# Designing a nanobody against a HicB-like antitoxin

The target is a HicB-like antitoxin domain-containing protein from Bryobacterales.

Target sequence: MEYFAKFEPDPDSGFVIEFPDFGWGVSQGDDEEDGRRMATDLLTTMVQEHIRTGKELPNPGKFRGPKYRLIRLPAIQGMKAELYLALRRSGMTKAQLARRIGISKDEVDRVLDLSRHTRVERLEAAFAALGKQITIAIQDAA

Starting nanobody, numbered sequentially rather than by an antibody scheme: DVQLVESGGGLVQPGGSLRLSCAASESFDSTRHLAWYRQGPGEQRELVAVIASHNNKSYADSVKGRFTISRDNAKNMVYLLMSNLRPEDTAVYYCNRAHREPWGQGTQVTVSS

Co-folded model of the target and the binder:
């Protein structure tokens, strides 16, 4: 799960950070490293808000230029966001998913909460209930 | 390392105003992005407003035009000025850097008709 962030140089220091695909949300970083950390936190916050409200996640756009950085959710949070997309596309309710994997609806809410810890086995079971399988690819860092 | 403490909540009538405060234990230099969240009875916590600097702000649609987020870095304070309050604004309000633990105690806002 990844989106382009716009890093606009800030006269006071570092960068002002926005995600064009979301149309809301702002952060700021002191430098490149801090900016990427702040952008990841903002992206997590915005994705979580869309999940919480049952809103569709925006389709990732393609943005080019020296101000744009590709920001990727950490692996577990990304899998939770992908699970949310799969659940929405299936038309299955959270209650139906809970019954299929033998857990409570509150536990499904926790599985979909980017701020909560979830075992990978639970994510695998949830995807399997939706007819999906997790596959792993390791790539060089660009 | 930075602790955030919410205050300024209370009971108000519809159409009223309140100013919430978020006090930080240390300078905001390492914390450029702060947000206000709220949680109504039986609801999940929702994002209300975000500030990165005094001129860079974003609001949820439900509060746009009624709420104003601001900061005073000299005092290590972030504020939420709430105007034209409605019963649906009744919630515990939290400030946080991101949507994750730890959360503060929050400050209760009650708008009663």
């Amino acid at each position: 799960m990844e989106y382009f962030a716009k890093f606009e140089p800030d006269p006071d220091s570092g960068f002002v950070i926005e995600f064009p695909d979301f149309g809301w949300g702002v952060s700021q970083g002191d430098d490149e490293e801090d900016g990427r950390r702040m952008a990841t936190d903002l992206l997590t916050t915005m994705v979580q808000e869309h999940i919480r409200t049952g809103k569709e996640l925006p389709n990732p756009g393609k943005f080019r230029g020296p101000k744009y950085r590709l920001i990727r959710l950490p692996a577990i949070q990304g899998m939770k966001a992908e699970l949310y997309l799969a659940l929405r596309r299936s038309g299955m309710t959270k209650a139906q998913l809970a019954r299929r994997i033998g857990i409570s609806k509150d536990e499904v809410d926790r599985v979909l909460d980017l701020s909560r810890h979830t075992r990978v086995e639970r994510l695998e079971a949830a995807f399997a209930a939706l007819g999906k399988q997790i596959t792993i690819a390791i790539q060089d860092a660009a | 390392d930075v602790q955030l403490v919410e205050s300024g909540g209370g009971l108000v009538q519809p159409g009223g105003s309140l100013r919430l405060s978020c006090a930080a234990s240390e300078s905001f230099d390492s914390t450029r992005h702060l947000a206000w969240y709220r949680q109504g009875p039986g609801e999940q916590r929702e994002l209300v407003a975000v500030i990165a600097s005094h001129n860079n702000k974003s609001y949820a649609d439900s509060v746009k035009g009624r709420f104003t987020i601001s900061r005073d870095n000299a005092k290590n304070m972030v504020y939420l000025l709430m105007s034209n309050l409605r019963p649906e604004d009744t919630a515990v309000y939290y400030c946080n850097r991101a949507h994750r633990e730890p959360w503060g105690q929050g400050t209760q806002v009650t708008v009663s008709s």

Nothing here is measured: the structures are predicted, and each effect is judged from a model's score for the interface.

## The CDR2 and CDR3 loops

Mutant 1 carries p.Ala52Gly, p.Ser53Ala and p.Ser58Val in the nanobody's CDR2. The parent, meaning the best design so far, is the starting sequence, which has no reliable docked position and so no assignable contacts. The mutant is inferior by the score. Its placement is also uncertain, leaving the loss unexplained.

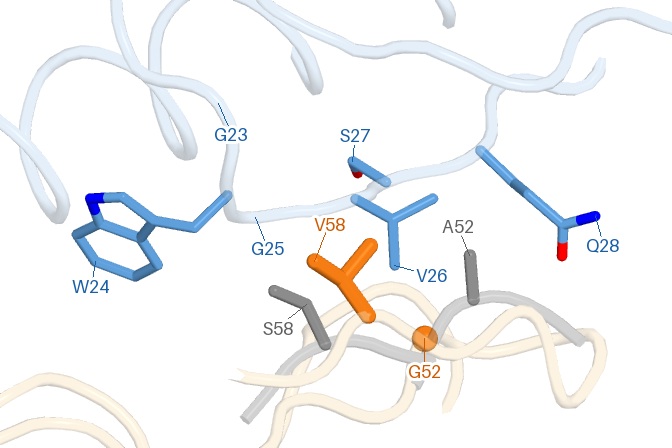
Close-up of p.Ser58Val and p.Ala52Gly near target Gly23 to Gln28, with old side chains gray, new ones orange and target residues blue. Dashes in these pictures mark polar contacts in a single prediction; only those that persist from model to model count as bonds in the text.

Mutant 2 combines p.Lys57Arg and p.Ser58Ile in CDR2 with a charge reversal in CDR3, p.Arg97Glu. The modelled interface deteriorates, and no dependable binding mode emerges.

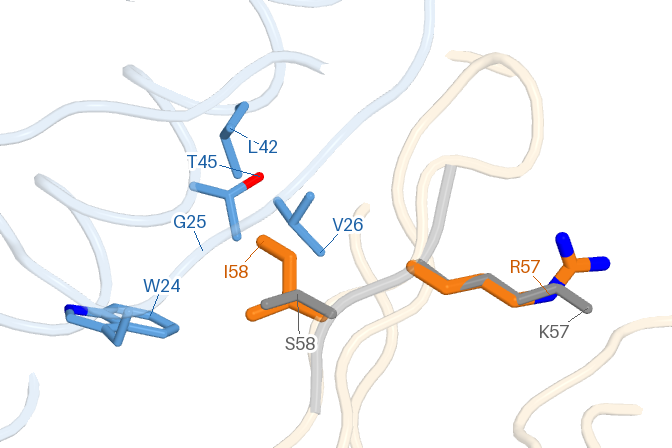
p.Ser58Ile and p.Lys57Arg near target Trp24, Gly25 and Val26, with the parent overlaid on the mutant's pose.

Mutant 3 alters only CDR3, adding an acid with p.Ala98Asp and exchanging bases with p.Arg100Lys. By the score it is inferior, again without contacts firm enough to interpret.

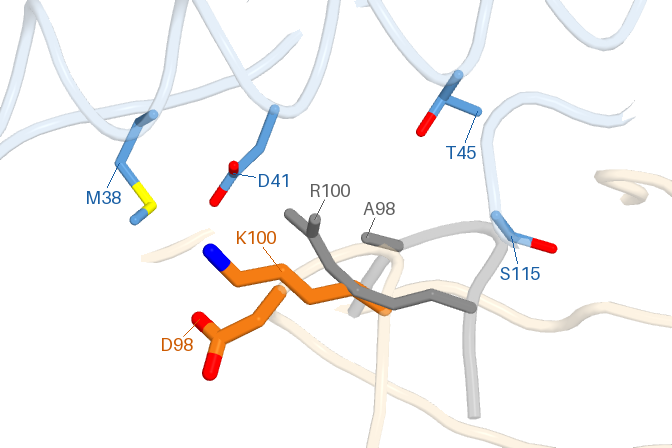
p.Arg100Lys and p.Ala98Asp near target Met38, Asp41, Thr45 and Ser115.

## CDR1 alongside the other loops

Mutant 4 pairs p.Arg32Asn in CDR1 with two aromatic replacements, p.Asn56Trp in CDR2 and p.His99Tyr in CDR3. The modelled interface worsens. Large rings can bury much surface, but these find no settled place.

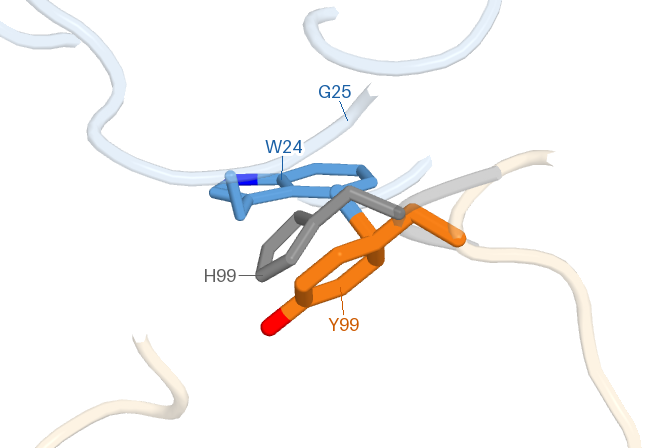
p.His99Tyr near target Trp24 and Gly25, with the parent overlaid on the mutant's pose.

Mutant 5 changes each loop, through p.His33Tyr, p.Ser58Phe and p.His99Gln. It scores below the parent, and its orientation remains unresolved.

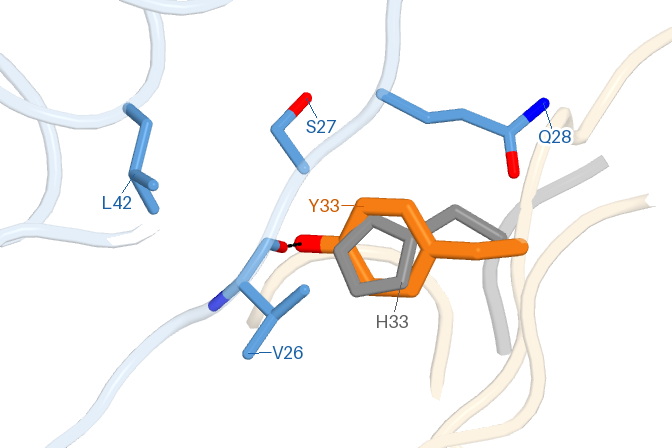
p.His33Tyr near target Val26, Ser27, Gln28 and Leu42, with the parent overlaid on the mutant's pose.

Mutant 6 introduces p.Asp29Tyr and p.His33Asn in CDR1 and p.Asn56Phe in CDR2. The result is inferior by the score, with no trustworthy structure to show why.

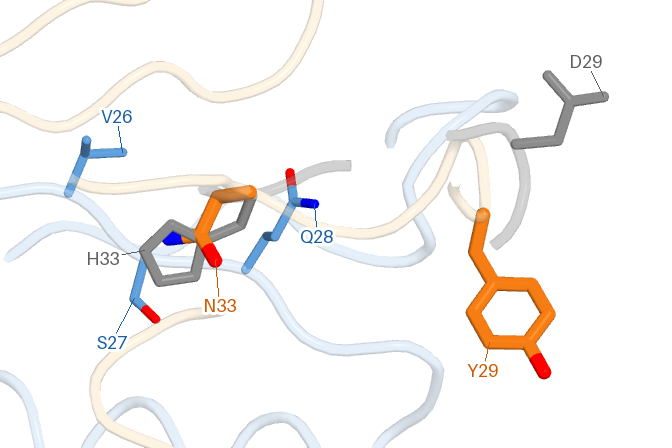
p.His33Asn and p.Asp29Tyr near target Val26, Ser27 and Gln28, with the parent overlaid on the mutant's pose.

Mutant 7 makes the nanobody more negative through p.Arg32Asn and p.His99Asp. The modelled interface deteriorates, and docking stays ambiguous.

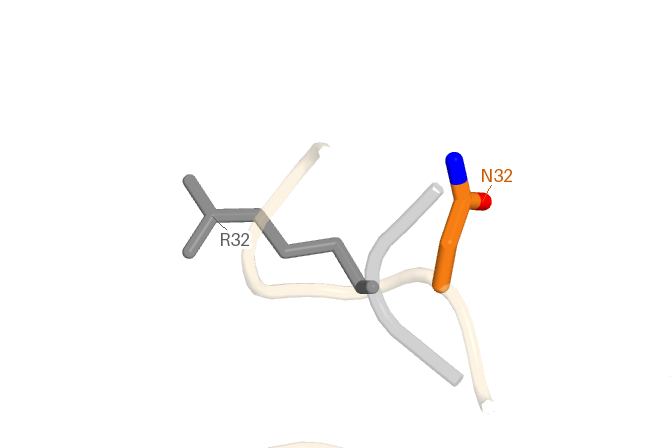
p.Arg32Asn, with the parent overlaid on the mutant's pose and no target residue near enough to draw.

Mutant 8 replaces two histidines, one with a base (p.His33Arg) and one with a hydrophobic residue (p.His99Leu). The score favors the parent. With neither design reliably placed, the difference has no structural explanation.

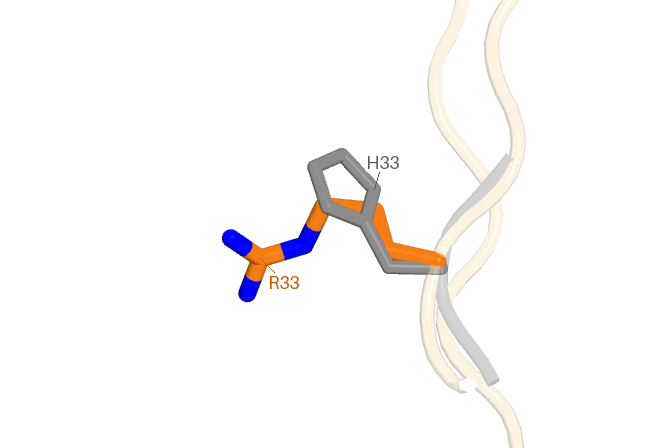
p.His33Arg, with the parent overlaid on the mutant's pose and no target residue near enough to draw.

Mutant 9 carries p.His33Asp in CDR1 and p.Lys57Thr in CDR2, two positions with no assignable contacts in the parent. The modelled interface improves greatly, and this mutant becomes the parent. The nanobody now has a defined pose: its Asp33 packs against and hydrogen-bonds to Ser27 in a target strand, while its Thr57 only grazes target Val26. A short carboxylate is a good acceptor for a serine hydroxyl, so Asp33 may anchor the pose. Removing Lys57 could also matter, and the two mutations are not tested separately.

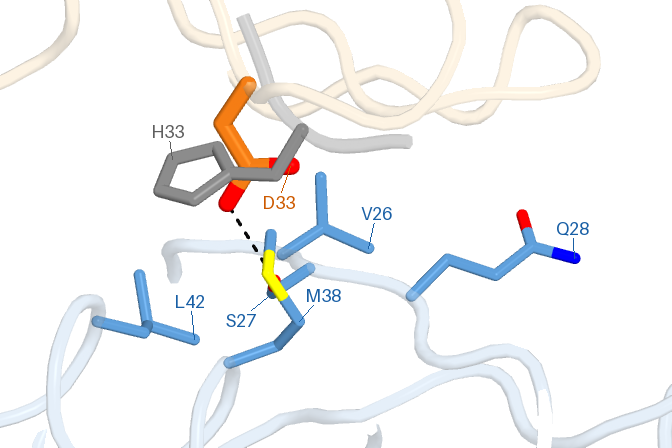
p.His33Asp near target Val26, Ser27, Gln28, Met38 and Leu42.

Mutant 10 brings in p.Thr31His, p.Ala52Glu and p.Asn56Tyr. In the parent, Thr31 brushes target Gln28, Asp30 and Met38, and Ala52 rests against target Val26 and Ser27. The nanobody's Asn56 contacts target Val16 and hydrogen-bonds to target Gln28. The mutant is far inferior by the score, and the defined pose disappears. All three side chains grow, so crowding is plausible, particularly where a charged glutamate replaces a closely packed methyl group.

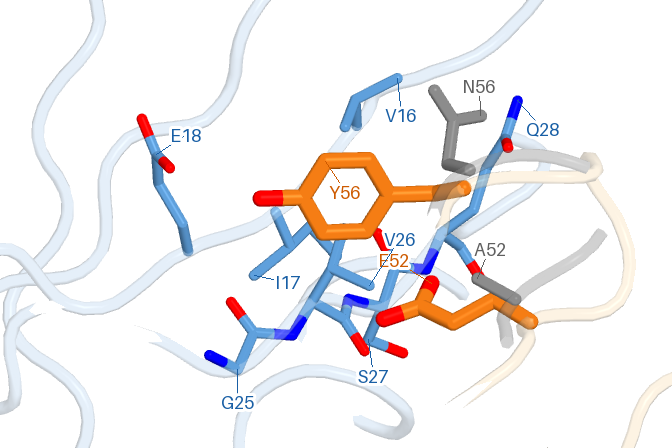
p.Asn56Tyr and p.Ala52Glu near target Val16 to Glu18 and Gly25 to Gln28, with the mutant overlaid on the parent's pose.

## Target Gln28 and the helical face

Mutant 11 combines p.Ser53Thr and p.His54Lys in CDR2 with p.Ala98Arg in CDR3. The parent's Ser53 and His54 both hydrogen-bond to target Gln28, and its Ala98 lies against Thr45 on a target helix. The mutant is superior by the score, and all three mutations carry forward.

The new Thr53 makes only slight contact with target Gln28. Lys54 holds that glutamine through packing and a backbone hydrogen bond, while reaching the target's Ser13 backbone and forming a salt bridge with target Asp10. Arg98 forms another with target Asp41, and the nanobody's Ala52 gains packing against target Gln28. Long basic side chains reaching acidic partners probably account for the gain, though their shares cannot be separated.

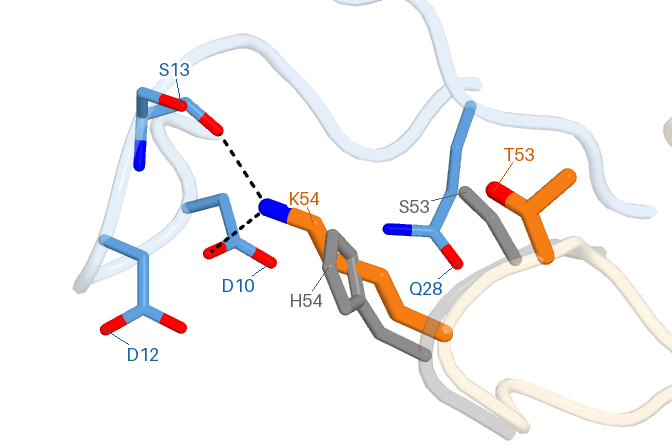
p.His54Lys and p.Ser53Thr near target Asp10, Asp12, Ser13 and Gln28.

Mutant 12 carries p.Asn56Lys and p.Arg100Lys. The parent's Asn56 touches target Val16 and hydrogen-bonds to target Gln28, while its Arg100 forms a salt bridge with target Asp41. The modelled interface deteriorates sharply. Lys56 lies along target Val16, Val26 and Gln28 but lacks the hydrogen bond, and Lys100 scarcely reaches target Asp41. Losing both polar links may explain the drop in this sequence context.

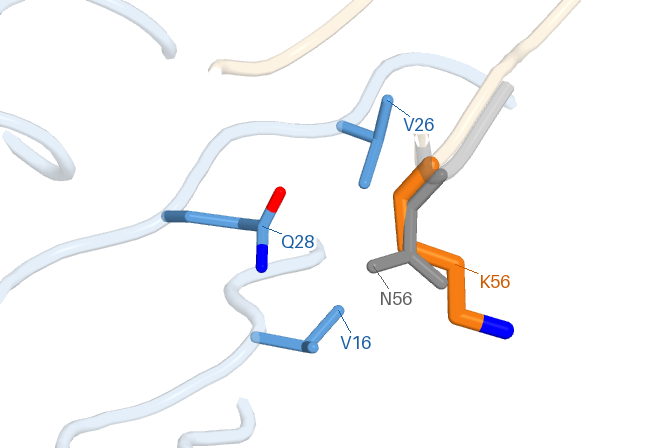
p.Asn56Lys in mutant 12, near target Val16, Val26 and Gln28.

Mutant 13 repeats p.Asn56Lys and p.Arg100Lys on the same parent and adds p.His99Asp. The parent's His99 packs against and hydrogen-bonds to target Arg52. This time the modelled interface improves, and the mutant becomes the parent.

Asp99 forms a salt bridge with target Arg52, which also gains a backbone hydrogen bond from the nanobody's framework Arg45. Lys100 now pairs with target Asp41, and Lys56 adds a backbone hydrogen bond to target Gln28, although Lys54 loses its bridge to target Asp10. Because mutants 12 and 13 differ only at position 99, p.His99Asp accounts for the reversal, perhaps by seating CDR3 so that the other contacts can form. The same mutation appears in the inferior mutant 7, so its value likely depends on a pose that brings it to the arginine.

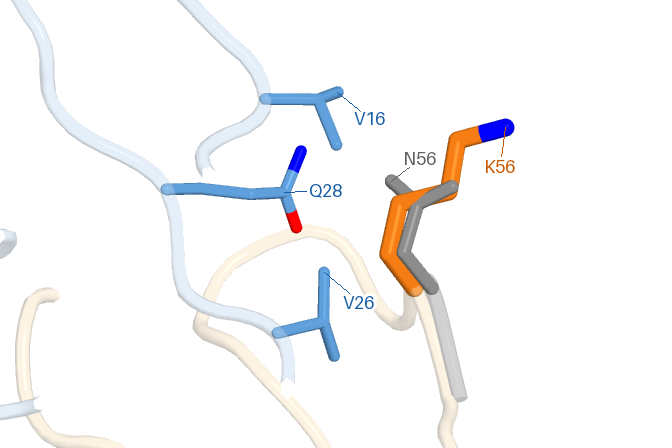
p.Asn56Lys in mutant 13, near target Val16, Val26 and Gln28.

## CDR2 along target Trp24 to Gln28

Mutant 14 carries p.Asn55Ser and p.Ser58Glu. The parent's Asn55 just touches target Gln28, whereas its Ser58 packs against target Gly25 and Val26 and hydrogen-bonds to the Gly25 backbone. By the score, the mutant is far inferior.

Ser55 remains peripheral, and Glu58 keeps the hydrogen bond but trades target Val26 for Trp24. The nanobody's Asp33 and Arg98 gain contacts with target Met38 and the Val26 backbone, respectively. However, framework Leu47 and Ala60 lose their packing on target Glu49 and Trp24, and Lys56 loses its backbone bond to target Gln28. The longer, charged residue at 58 may shift the whole nanobody, though it is not tested alone.

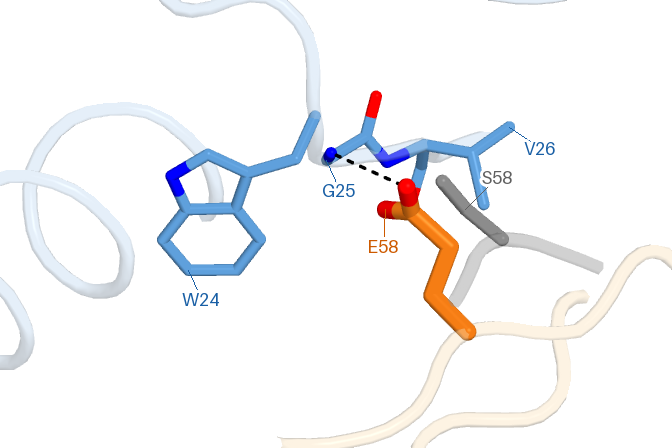
p.Ser58Glu near target Trp24, Gly25 and Val26.

Mutant 15 combines p.Ala52Asn, p.Thr57Ile and p.Arg98Gln. In the parent, Ala52 packs against target Ser27 and Gln28, and Thr57 grazes target Val26. Its Arg98 bridges to target Asp41 while lying along target Leu42 and Thr45. The modelled interface deteriorates greatly.

Neutral Gln98 loses the salt bridge and most of the packing, and Ile57 stays marginal. Asn52 hydrogen-bonds to the target's Ser27 backbone, and the nanobody's Val50 and Thr53 gain contacts, but Lys54 and Lys56 both lose their backbone bonds to target Gln28. The missing charge and a displaced CDR2 probably outweigh the additions.

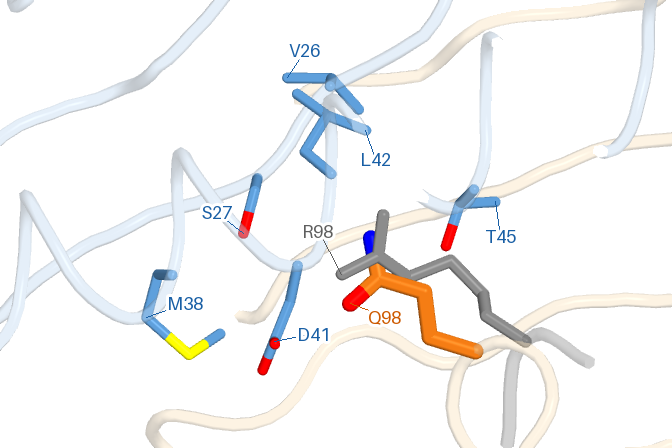
p.Arg98Gln near target Val26, Ser27, Met38, Asp41, Leu42 and Thr45.

## The complete interface

The best design is mutant 13, which accumulates the mutations of mutants 9, 11 and 13. It is far superior to the starting nanobody by the score, and its interface is predicted with confidence.

Final sequence: DVQLVESGGGLVQPGGSLRLSCAASESFDSTRDLAWYRQGPGEQRELVAVIATKNKTSYADSVKGRFTISRDNAKNMVYLLMSNLRPEDTAVYYCNRRDKEPWGQGTQVTVSS

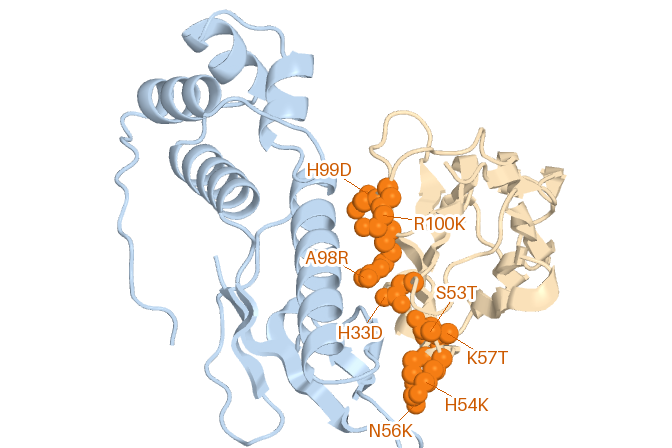
The final complex, with the target pale blue, the nanobody pale orange and side chains that differ from the start as orange spheres.

Along target Trp24 to Gln28, the predictions favor a close fit rich in hydrogen bonds. The nanobody supplies a short acceptor, Asp33, for target Ser27, and compact residues, Ala52 and Ser58, against the chain. Its Lys54 and Lys56 grip target Gln28 through backbone bonds, while their long side chains reach target Ser13 and Val16, respectively.

On the helical face, the predictions favor complementary charges: bases at nanobody positions 98 and 100 for target Asp41, and an acid at 99 for target Arg52. Framework Gln44, Arg45, Leu47 and Ala60 extend the contact across target Arg52, Glu49 and Trp24, although framework Glu46 sits near the like-charged target Glu49.

The changes to avoid are larger residues at nanobody positions 52 and 58, aromatic rings at 56, loss of the positive charge at 98, and the Lys56 and Lys100 pair without Asp99. Each occurs only in combination with other mutations, so these are patterns the predictions disfavor rather than established effects of single residues.